# Antibody mutations at a loop-rich site on a gamma-glutamylcyclotransferase family protein

The site on this target, a gamma-glutamylcyclotransferase family protein from Synechococcaceae, posed a problem of mixed chemistry. Its loops carried phenylalanines, leucines and a proline among several arginines, so an antibody had to cover nonpolar surface while accommodating charges and exposed backbone. Structures were modelled, and whether a mutation strengthened, weakened or preserved binding was assessed by computation alone.

Target sequence: MFVYGSLKRGERFHHQLAGATFEGTAELQGLELYDLGPFPMAIANAQAETPVNGELYRLNAQQLQALDHFEGAPRLYQRTLHVLADCREAWVYLGTRQQVRFVRAIPSGCWRGSDRHQPAAREGQGNGQT

Starting antibody Fv: VH: QVQLQESGPGLVKPSETLSLTCTVSGFSVSDFNGHWVRQAPGKGLEWLGVIEDDGTTTYNTPFTSRLTISVDTSKNQFSLKLSSVTAADTAVYYCAREEQLVILHWGQGTLVTVSS VL: EIVLTQSPDFQSVTPKEKVTITCRASQSLNYFLHWYQQKPDQSPKLLIKYIEALMSGIPSRFSGSGSGTDFTLTINSLEAEDAATYYCQQSHSSIYTFGQGTKLEIK

The predicted pose of the binder on its target:
């Protein structure tokens, strides 16, 4: 599982990954990151030039099902399989372009909750979350 | 500016169908999820249902047999039909626009009275 | 169905006081809990989305907090214009629900 938002270490909902194995930090290409305020949303875009920064976790099937419920999948986020540059596969929670229309982009690909408690006033870093 | 305006009869007879239209300006109905919410006099807000941008509808459980929400993209409108009405359906009816699972923009509301 | 239970149903408060309104959900939610203000004969107005994100133009005396099943709306130093009915609302489920409302009066 690649996480880019509130599930990351030090973020509000990291405890939802309790018992999962941390596999390190990573960057994913082909994503655009958007700032909904308290949390981000990434969408697929094969033409995106800037990677999204995040963290990798290994989950069992039960942990994955619990995250789907927490994320409101598939209604809010869709869980999509992504192939990393090193050929590893990771699940990612993505939204749609419809869901992020009129939402401010995070061009840095880096989201942090501490930077996002204020509405739309800040240029983003951030990392998506699911 | 996005604006929503409810229109339709203010008086409906018992057992008939309540029919309302939400006219949208400043935004296309094909680009948002349209909601209907009502409020009986002196009571709280009651969510009725939604029509999504892809035409999918979801209705609140008590209304699944009586409620129809539809869209007319050529007129930039979405509509509510509530069949077999009683005095209990007397309420102010709001149409509303959702963004990112948040009901953001509301119409001004229209009172519908169910009475003989 | 996710039931939202607000407390109190009604409160009469003195200006400048701190007011706390609670919303308890029958199921755990993530960010999809929102707060609305409704003044007499007006449409509801979104105050706070996603638990804690203040909408543009809303005074900073309003704040939201909570997680899981327990959420709060706080008004730090109530003003006369804040006399209204307040609703929590969830969009986590495909069937949206509102709390029963909390009416604030100023005295």
């Amino acid at each position: 599982m690649f996480v880019y938002g509130s599930l990351k270490r030090g973020e509000r909902f990291h405890h939802q990954l309790a018992g999962a194995t941390f596999e390190g930090t990573a960057e994913l290409q082909g994503l655009e990151l958007y700032d909904l305020g308290p949390f981000p949303m990434a969408i697929a875009n094969a033409q995106a030039e800037t990677p999204v920064n995040g963290e990798l976790y290994r989950l069992n099937a039960q942990q994955l099902q619990a995250l789907d419920h927490f994320e409101g999948a598939p209604r809010l986020y869709q869980r999509t399989l992504h192939v990393l540059a090193d050929c590893r596969e990771a699940w990612v929670y993505l939204g749609t372009r419809q869901q992020v229309r009129f939402v401010r982009a995070i061009p840095s690909g880096c989201w942090r909750g501490s930077d996002r408690h204020q509405p739309a006033a800040r240029e983003g870093q951030g990392n998506g979350q699911t | 500016q996005v604006q929503l305006q409810e229109s339709g009869p203010g008086l409906v007879k018992p057992s008939e169908t309540l029919s309302l239209t939400c006219t949208v300006s400043g935004f296309s109905v094909s680009d948002f999820n349209g909601h209907w919410v009502r409020q009986a006099p002196g009571k709280g807000l009651e969510w009725l249902g939604v029509i999504e941008d892809d035409g999918t509808t979801t209705y609140n459980t008590p209304f699944t047999s009586r409620l129809t929400i539809s869209v007319d993209t050529s007129k930039n409108q979405f509509s509510l039909k509530l069949s077999s009405v009683t005095a209990a359906d007397t309420a102010v009816y709001y149409c509303a626009r959702e963004e990112q699972l948040v009901i953001l923009h509301w119409g001004q509301g229209t009172l519908v009275t169910v009475s003989s | 169905e996710i039931v939202l239970t607000q407390s109190p149903d009604f409160q009469s408060v003195t200006p400048k006081e701190k007011v706390t309104i609670t919303c308890r959900a029958s199921q755990s939610l993530n960010y999809f809990l929102h707060w609305y203000q409704q003044k007499p004969d007006q449409s509801p107005k979104l105050l706070i989305k996603y638990i804690e994100a203040l909408m543009s133009g809303i005074p900073s005396r309003f704040s939201g907090s909570g997680s899981g099943t327990d959420f709060t709306l706080t008004i730090n130093s109530l003003e006369a214009e804040d006399a209204a009915t307040y609703y929590c609302q969830q969009s986590h489920s495909s069937i949206y629900t509102f709390g029963q409302g909390t009416k604030l009066e100023i005295k």

Numbering is sequential along each chain. Antibody residues are marked VH or VL, and all others belong to the target. Each trial modified the best design so far, the incumbent, and was compared with it.

## Trial 1: VH D31P

VH D31P was predicted to be harmless but no improvement, leaving the starting design as the incumbent. In CDR-H1, the aspartate's backbone had hydrogen-bonded to target R101, which the proline only grazed. That bond apparently contributed little.

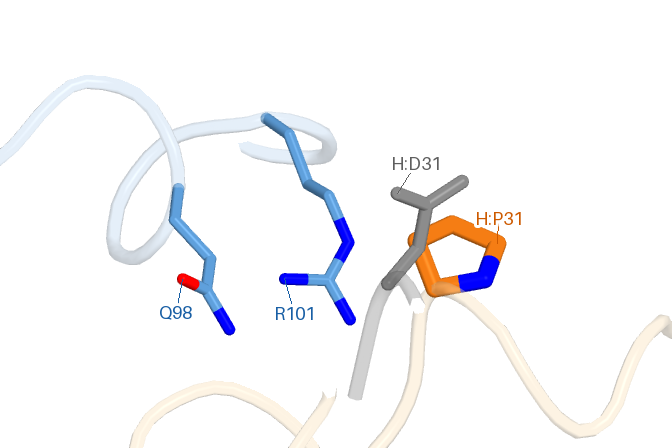
VH D31P near target Q98 and R101, with the old side chain in gray, the new one in orange and target residues in blue. Dashes in these pictures mark polar contacts in a single prediction; the text follows the consensus of the predictions, so the two can differ.

## Trial 2: VL L29V and VL F32W

Together, VL L29V and VL F32W were predicted to be helpful, and both were kept. Within CDR-L1, neither residue at VL 29 made steady target contact, while the tryptophan lay against target F39 and L76 as the phenylalanine had. Its larger ring may have covered them better, although neither mutation was tested alone.

The pose shifted, adding a salt bridge from VL E52 to target R116. VH D31 lost its bond to R101, VH D53 its packing on Q98, and VH Q100 its packing on L36.

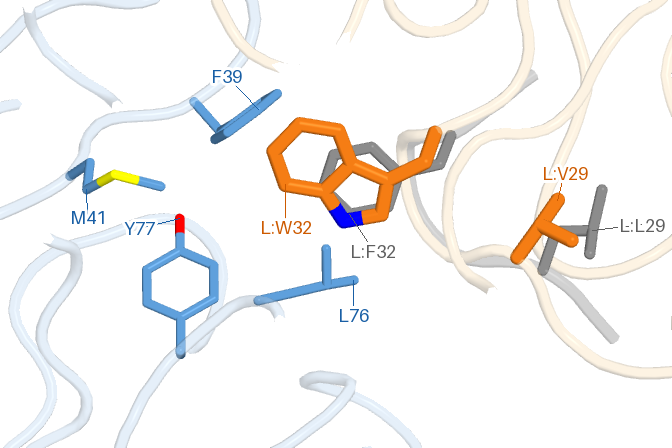
VL F32W and VL L29V, with target F39, M41, L76 and Y77.

## Trial 3: VL E52Y and VL H92L

The pairing of VL E52Y with VL H92L was predicted to be harmful and was dropped. In CDR-L2, tyrosine rested against target R12 and P38 but gave up the glutamate's salt bridges to R12 and R116. In CDR-L3, leucine preserved the histidine's backbone bond to R75 and its contact with L76. Lost charge pairing was a plausible cause, though not an isolated one. The antibody also moved, restoring the bond from VH D31 to target R101.

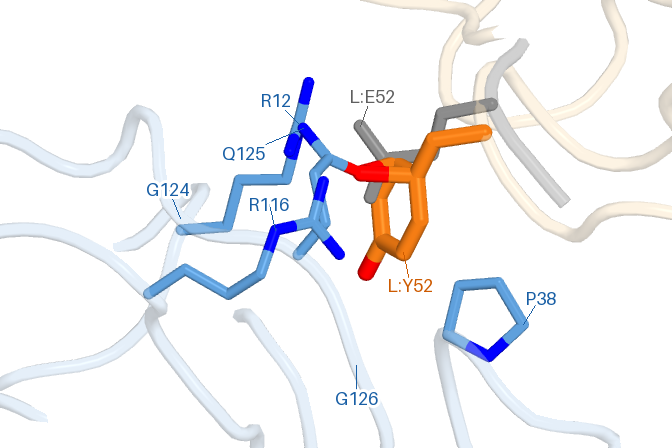
VL E52Y among target residues including R12, P38 and R116.

## Trial 4: VH G34L and VL Y31H

VH G34L and VL Y31H, predicted to be helpful in combination, entered the incumbent. The tyrosine had covered target S6, R12, F13, P38 and F39 and bonded to the P38 backbone. The smaller histidine stayed against F13 and F39 and hydrogen-bonded to S6, while a change of pose brought VL I51 onto target R12. Neither residue at VH 34 in CDR-H1 held a target contact, so any effect there was presumably indirect. The credit could not be divided.

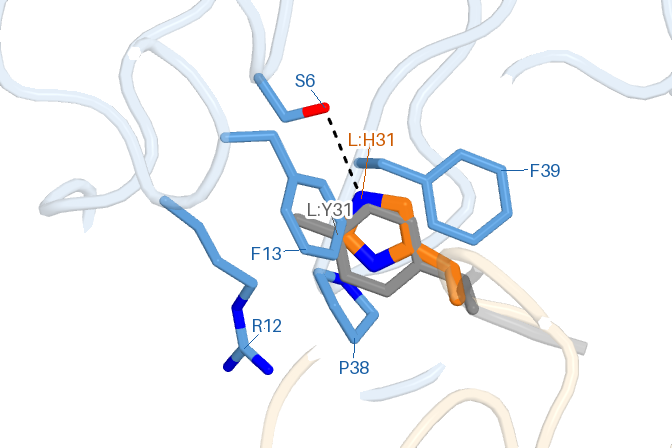
VL Y31H with target S6, R12, F13, P38 and F39.

## Trial 5: VL W32I and VL S93Q

Combining VL W32I with VL S93Q was predicted to be very harmful, and neither was retained. The tryptophan had lain on target F39 and L76, and the CDR-L3 serine had bonded to R75 through its backbone. The variant could not be placed reliably on the target, so its contacts were unknown. Replacing a broad ring with a smaller branched chain may have undermined the packing, but the glutamine could also have contributed.

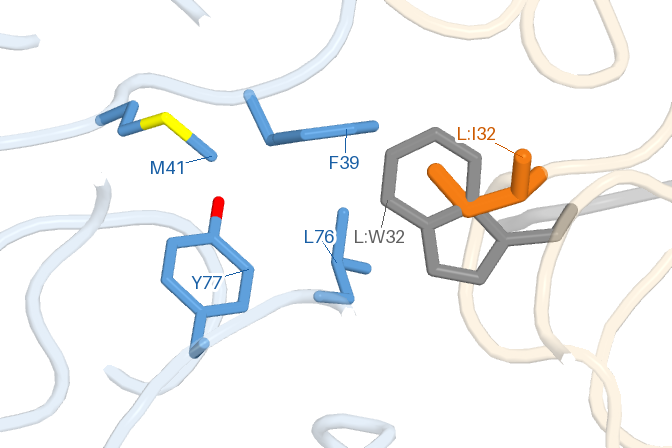
VL W32I with target F39, M41, L76 and Y77.

## Trial 6: VL S91N

VL S91N was predicted to be helpful and was carried forward. Both residues bonded to target R75 through the CDR-L3 backbone, so the local contact did not explain the gain. Elsewhere, VH E99 settled against target F102 and VH L101 against Q99. VL N30 lost a hydrogen bond to E71, and VL I51 and VL G66 lost their contacts with R12. The benefit may have come from this redistribution toward CDR-H3.

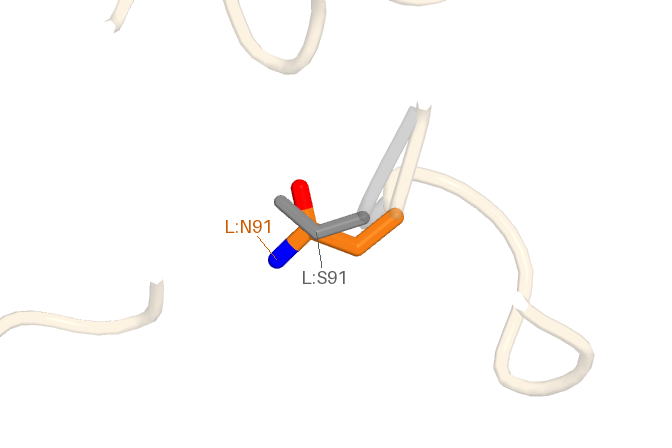
VL S91N, with no target residue near enough to be drawn.

## Trial 7: VL M55E

The prediction for VL M55E was that it would be harmless, with no gain to displace the incumbent. Neither methionine nor glutamate at this CDR-L2 position engaged the target consistently, which probably explained why the added charge mattered little.

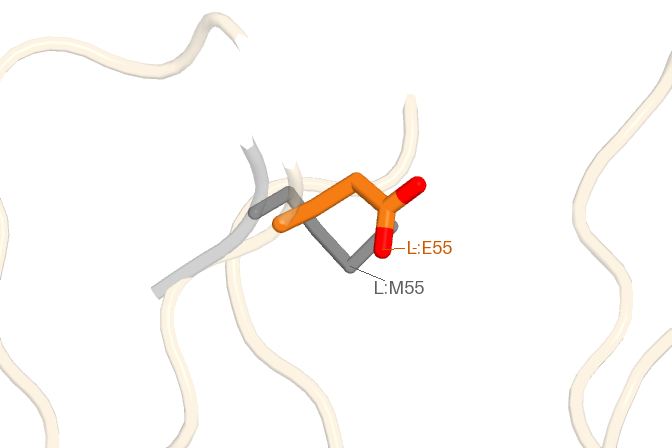
VL M55E, with no target residue within drawing range.

## Trial 8: VH E99A

VH E99A was predicted to be severely harmful and was rejected. The CDR-H3 glutamate had leaned on target F102, whereas alanine made no lasting contact. Glutamate's methylene groups can pack against an aromatic ring, so lost reach was one likely factor. The side chain may also have supported the loop's shape.

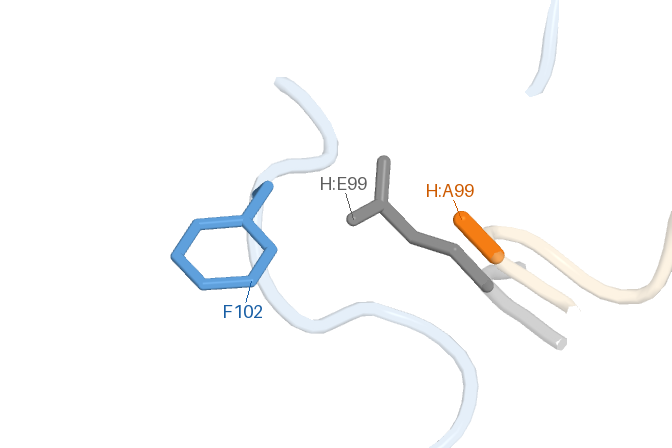
VH E99A beside target F102.

## Trial 9: VL H31Y and VL N91G

VL H31Y and VL N91G were jointly predicted to be harmless, and the incumbent stood. Tyrosine kept the histidine's contacts with target F13, P38 and F39, adding packing on S6 and R12 and a bond to the P38 backbone. Glycine preserved the backbone bond to R75, although VL S94 lost its packing on that arginine. Either both mutations mattered little or their effects cancelled.

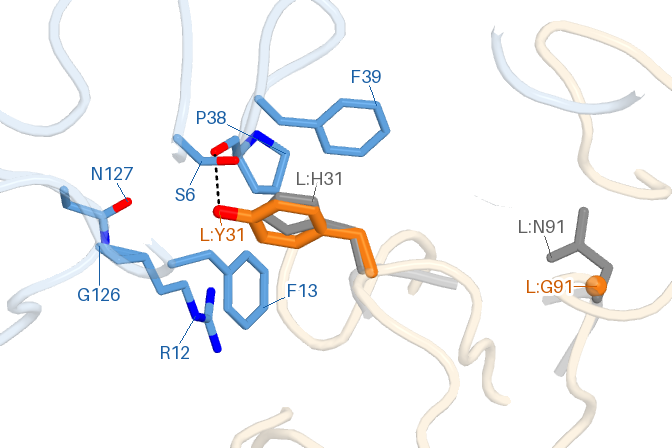
VL H31Y and VL N91G, with target residues including S6, R12, F13, P38 and F39.

## Trial 10: VL Y50H

VL Y50H, predicted to be very harmful, was discarded. The CDR-L2 tyrosine had spanned target L36, P38 and F39, but histidine no longer reached L36. VL A53 also came away from target P38, and VH F32 from F102. The smaller, more polar ring appeared to suit this nonpolar patch poorly.

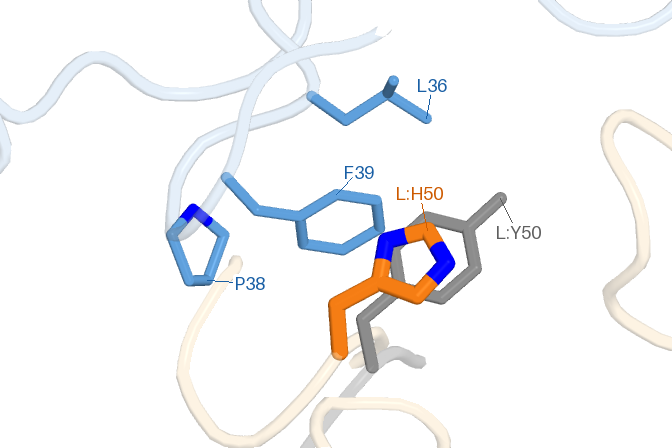
VL Y50H with target L36, P38 and F39.

## Trial 11: VH D31S

VH D31S was predicted to be harmless, and the incumbent was unchanged. Aspartate and serine both merely brushed target Q98 and R101. Like the earlier proline, this suggested that the position did not need a negative charge, despite the nearby arginine.

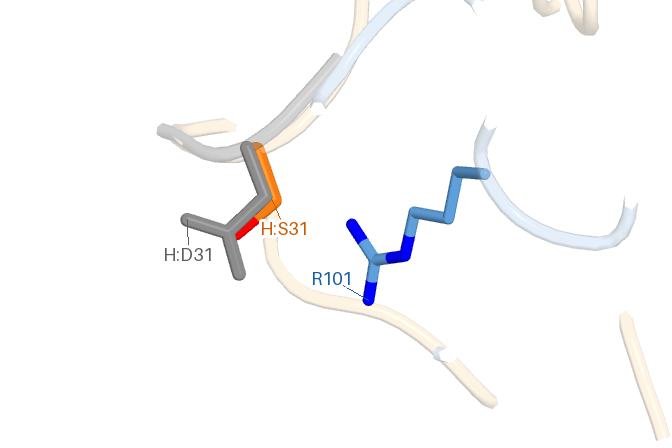
VH D31S near target R101.

## Trial 12: VH R97D and VH Q100V

Made together, VH R97D and VH Q100V were predicted to be strongly harmful and went no further. In CDR-H3, valine kept the glutamine's contact with target V103 and added L36, but its side chain could not replace the hydrogen bond to the R101 backbone. The arginine had only skimmed target F102, and aspartate made no steady contact. The missing bond, a loop disturbed by charge reversal, or both could have been responsible.

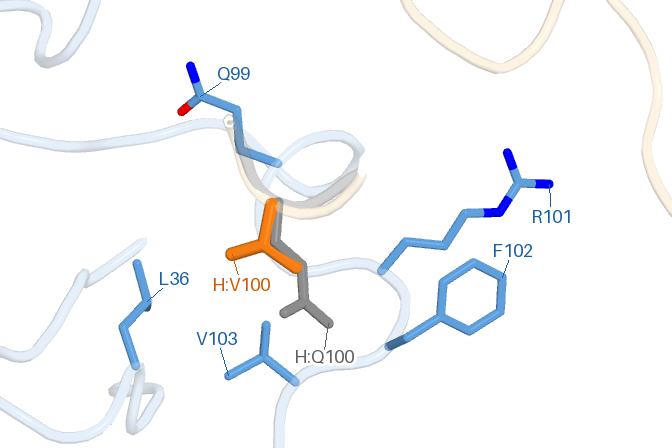
VH Q100V with target L36, Q99, R101, F102 and V103.

## Trial 13: VH D31E and VL Y50W

VH D31E with VL Y50W was predicted to be very harmful, so the incumbent remained. Where aspartate had hardly met the target, glutamate formed a salt bridge with R101 and a backbone bond to Q98. Tryptophan covered target L36, P38 and F39 as tyrosine had, but VH F32 lost contact with F102. The new polar contacts did not rescue the pair, and this trial alone could not assign the cost.

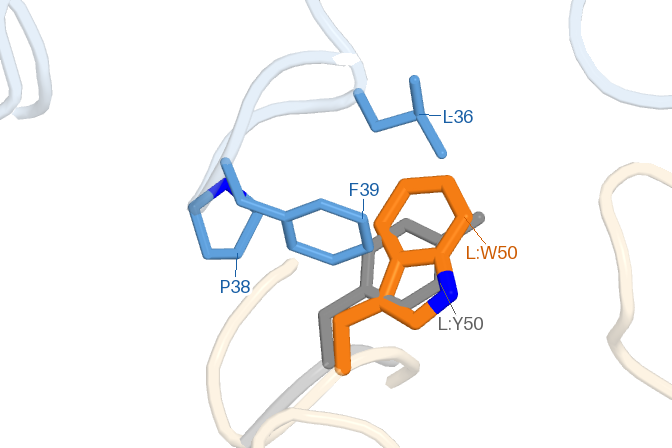
VL Y50W beside target L36, P38 and F39.

## Trial 14: VH L101Y

VH L101Y was predicted to be harmful and was set aside. Both side chains at this CDR-H3 position sat against target L76 and Q99, so the contacts offered no clear explanation. The space may have suited a compact aliphatic group better than a longer ring with a hydroxyl.

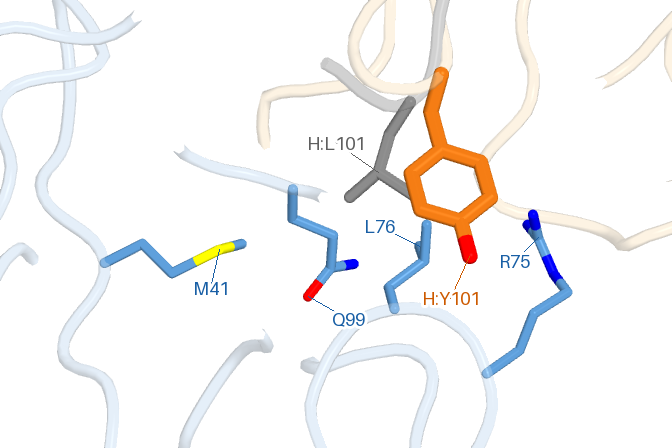
VH L101Y with target M41, R75, L76 and Q99.

## Trial 15: VL Y50W

On its own, VL Y50W was predicted to be severely harmful, and the tyrosine stayed. Tryptophan again met target L36, P38 and F39, and VH D31 gained a backbone bond to Q98, but VH F32 and VH E99 both lost their packing on F102. The bulkier ring may have altered how VH sat on the target. This mutation was therefore sufficient to account for the loss in trial 13.

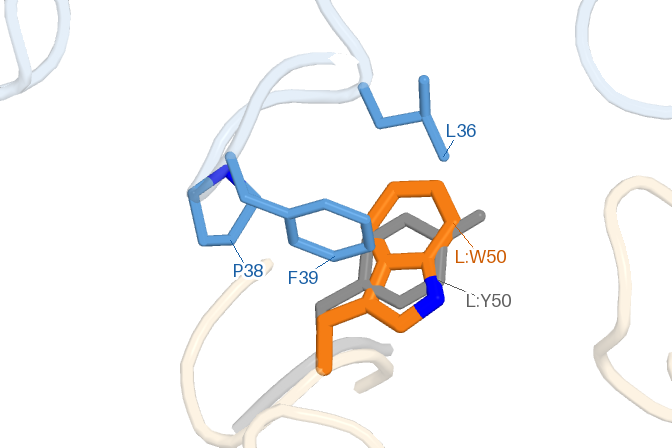
VL Y50W with target L36, P38 and F39.

## Trial 16: VH N33S

VH N33S, predicted to be harmless but without benefit, was not adopted. Asparagine and serine each made only glancing contact with target Q98, consistent with a CDR-H1 position at the edge of the interface.

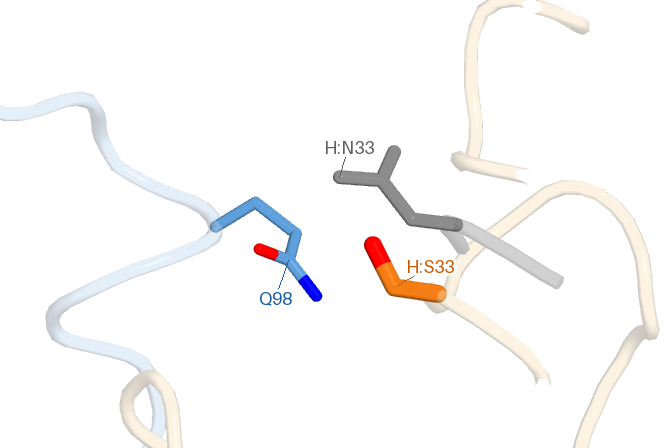
VH N33S near target Q98.

## Trial 17: VH E99R and VL N30E

The combination of VH E99R and VL N30E was predicted to be very harmful and was rejected. Arginine kept the packing on target F102 and added a bond to its backbone. In CDR-L1, glutamate stayed against target F70 but traded the asparagine's bond to the F70 backbone for bonding and packing with H69.

As the pose shifted, VH D31 gained packing and a salt bridge with target R101, while VH Q100 lost its bond to that residue and met L36. VL Y50 slipped off L36, and VL E52 off P38. The new contacts seemed to displace more useful ones, though either mutation could have driven the change.

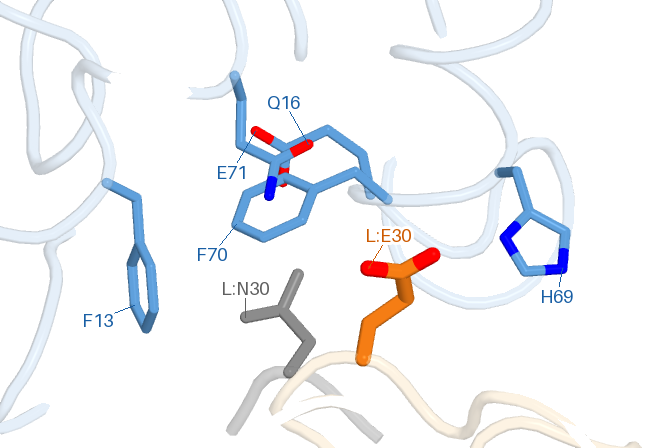
VL N30E with target F13, Q16, H69, F70 and E71.

## The resulting design: VH G34L with VL L29V, Y31H, F32W and S91N

The incumbent from trial 6 was the best design overall and was predicted to bind far better than the start.

Final sequence: VH: QVQLQESGPGLVKPSETLSLTCTVSGFSVSDFNLHWVRQAPGKGLEWLGVIEDDGTTTYNTPFTSRLTISVDTSKNQFSLKLSSVTAADTAVYYCAREEQLVILHWGQGTLVTVSS VL: EIVLTQSPDFQSVTPKEKVTITCRASQSVNHWLHWYQQKPDQSPKLLIKYIEALMSGIPSRFSGSGSGTDFTLTINSLEAEDAATYYCQQNHSSIYTFGQGTKLEIK

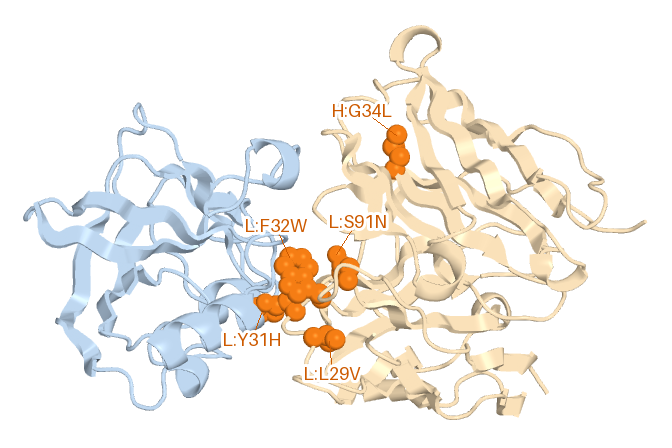
The whole final complex, with the target in pale blue, the antibody in pale orange and side chains that differ from the start as orange spheres.

## What the target wanted from a binder

The predictions favored aromatic rings of particular sizes on the nonpolar surface. The clearest case was VL Y50 over target L36, P38 and F39, where both histidine and tryptophan were very costly. Tryptophan was favored at VL 32, over target F39 and L76, though only in paired mutations. VL 31 appeared to accept histidine or tyrosine.

In CDR-H3, the predictions preferred VH E99 to alanine against target F102, and VH L101 to tyrosine against L76 and Q99. Paired trials more tentatively supported the salt bridge from VL E52 to target R12, and the amides of VH Q100 and VL N30 for bonding to the R101 and F70 backbones. VL 91 to 93 held target R75 through their backbone, with asparagine preferred over serine at VL 91.

VH 31, VH 33 and VL 55 tolerated the single mutations tried there but offered no gain. The predictions argued against resizing VL Y50, truncating VH E99, enlarging VH L101, or giving up established polar bonds in exchange for new contacts.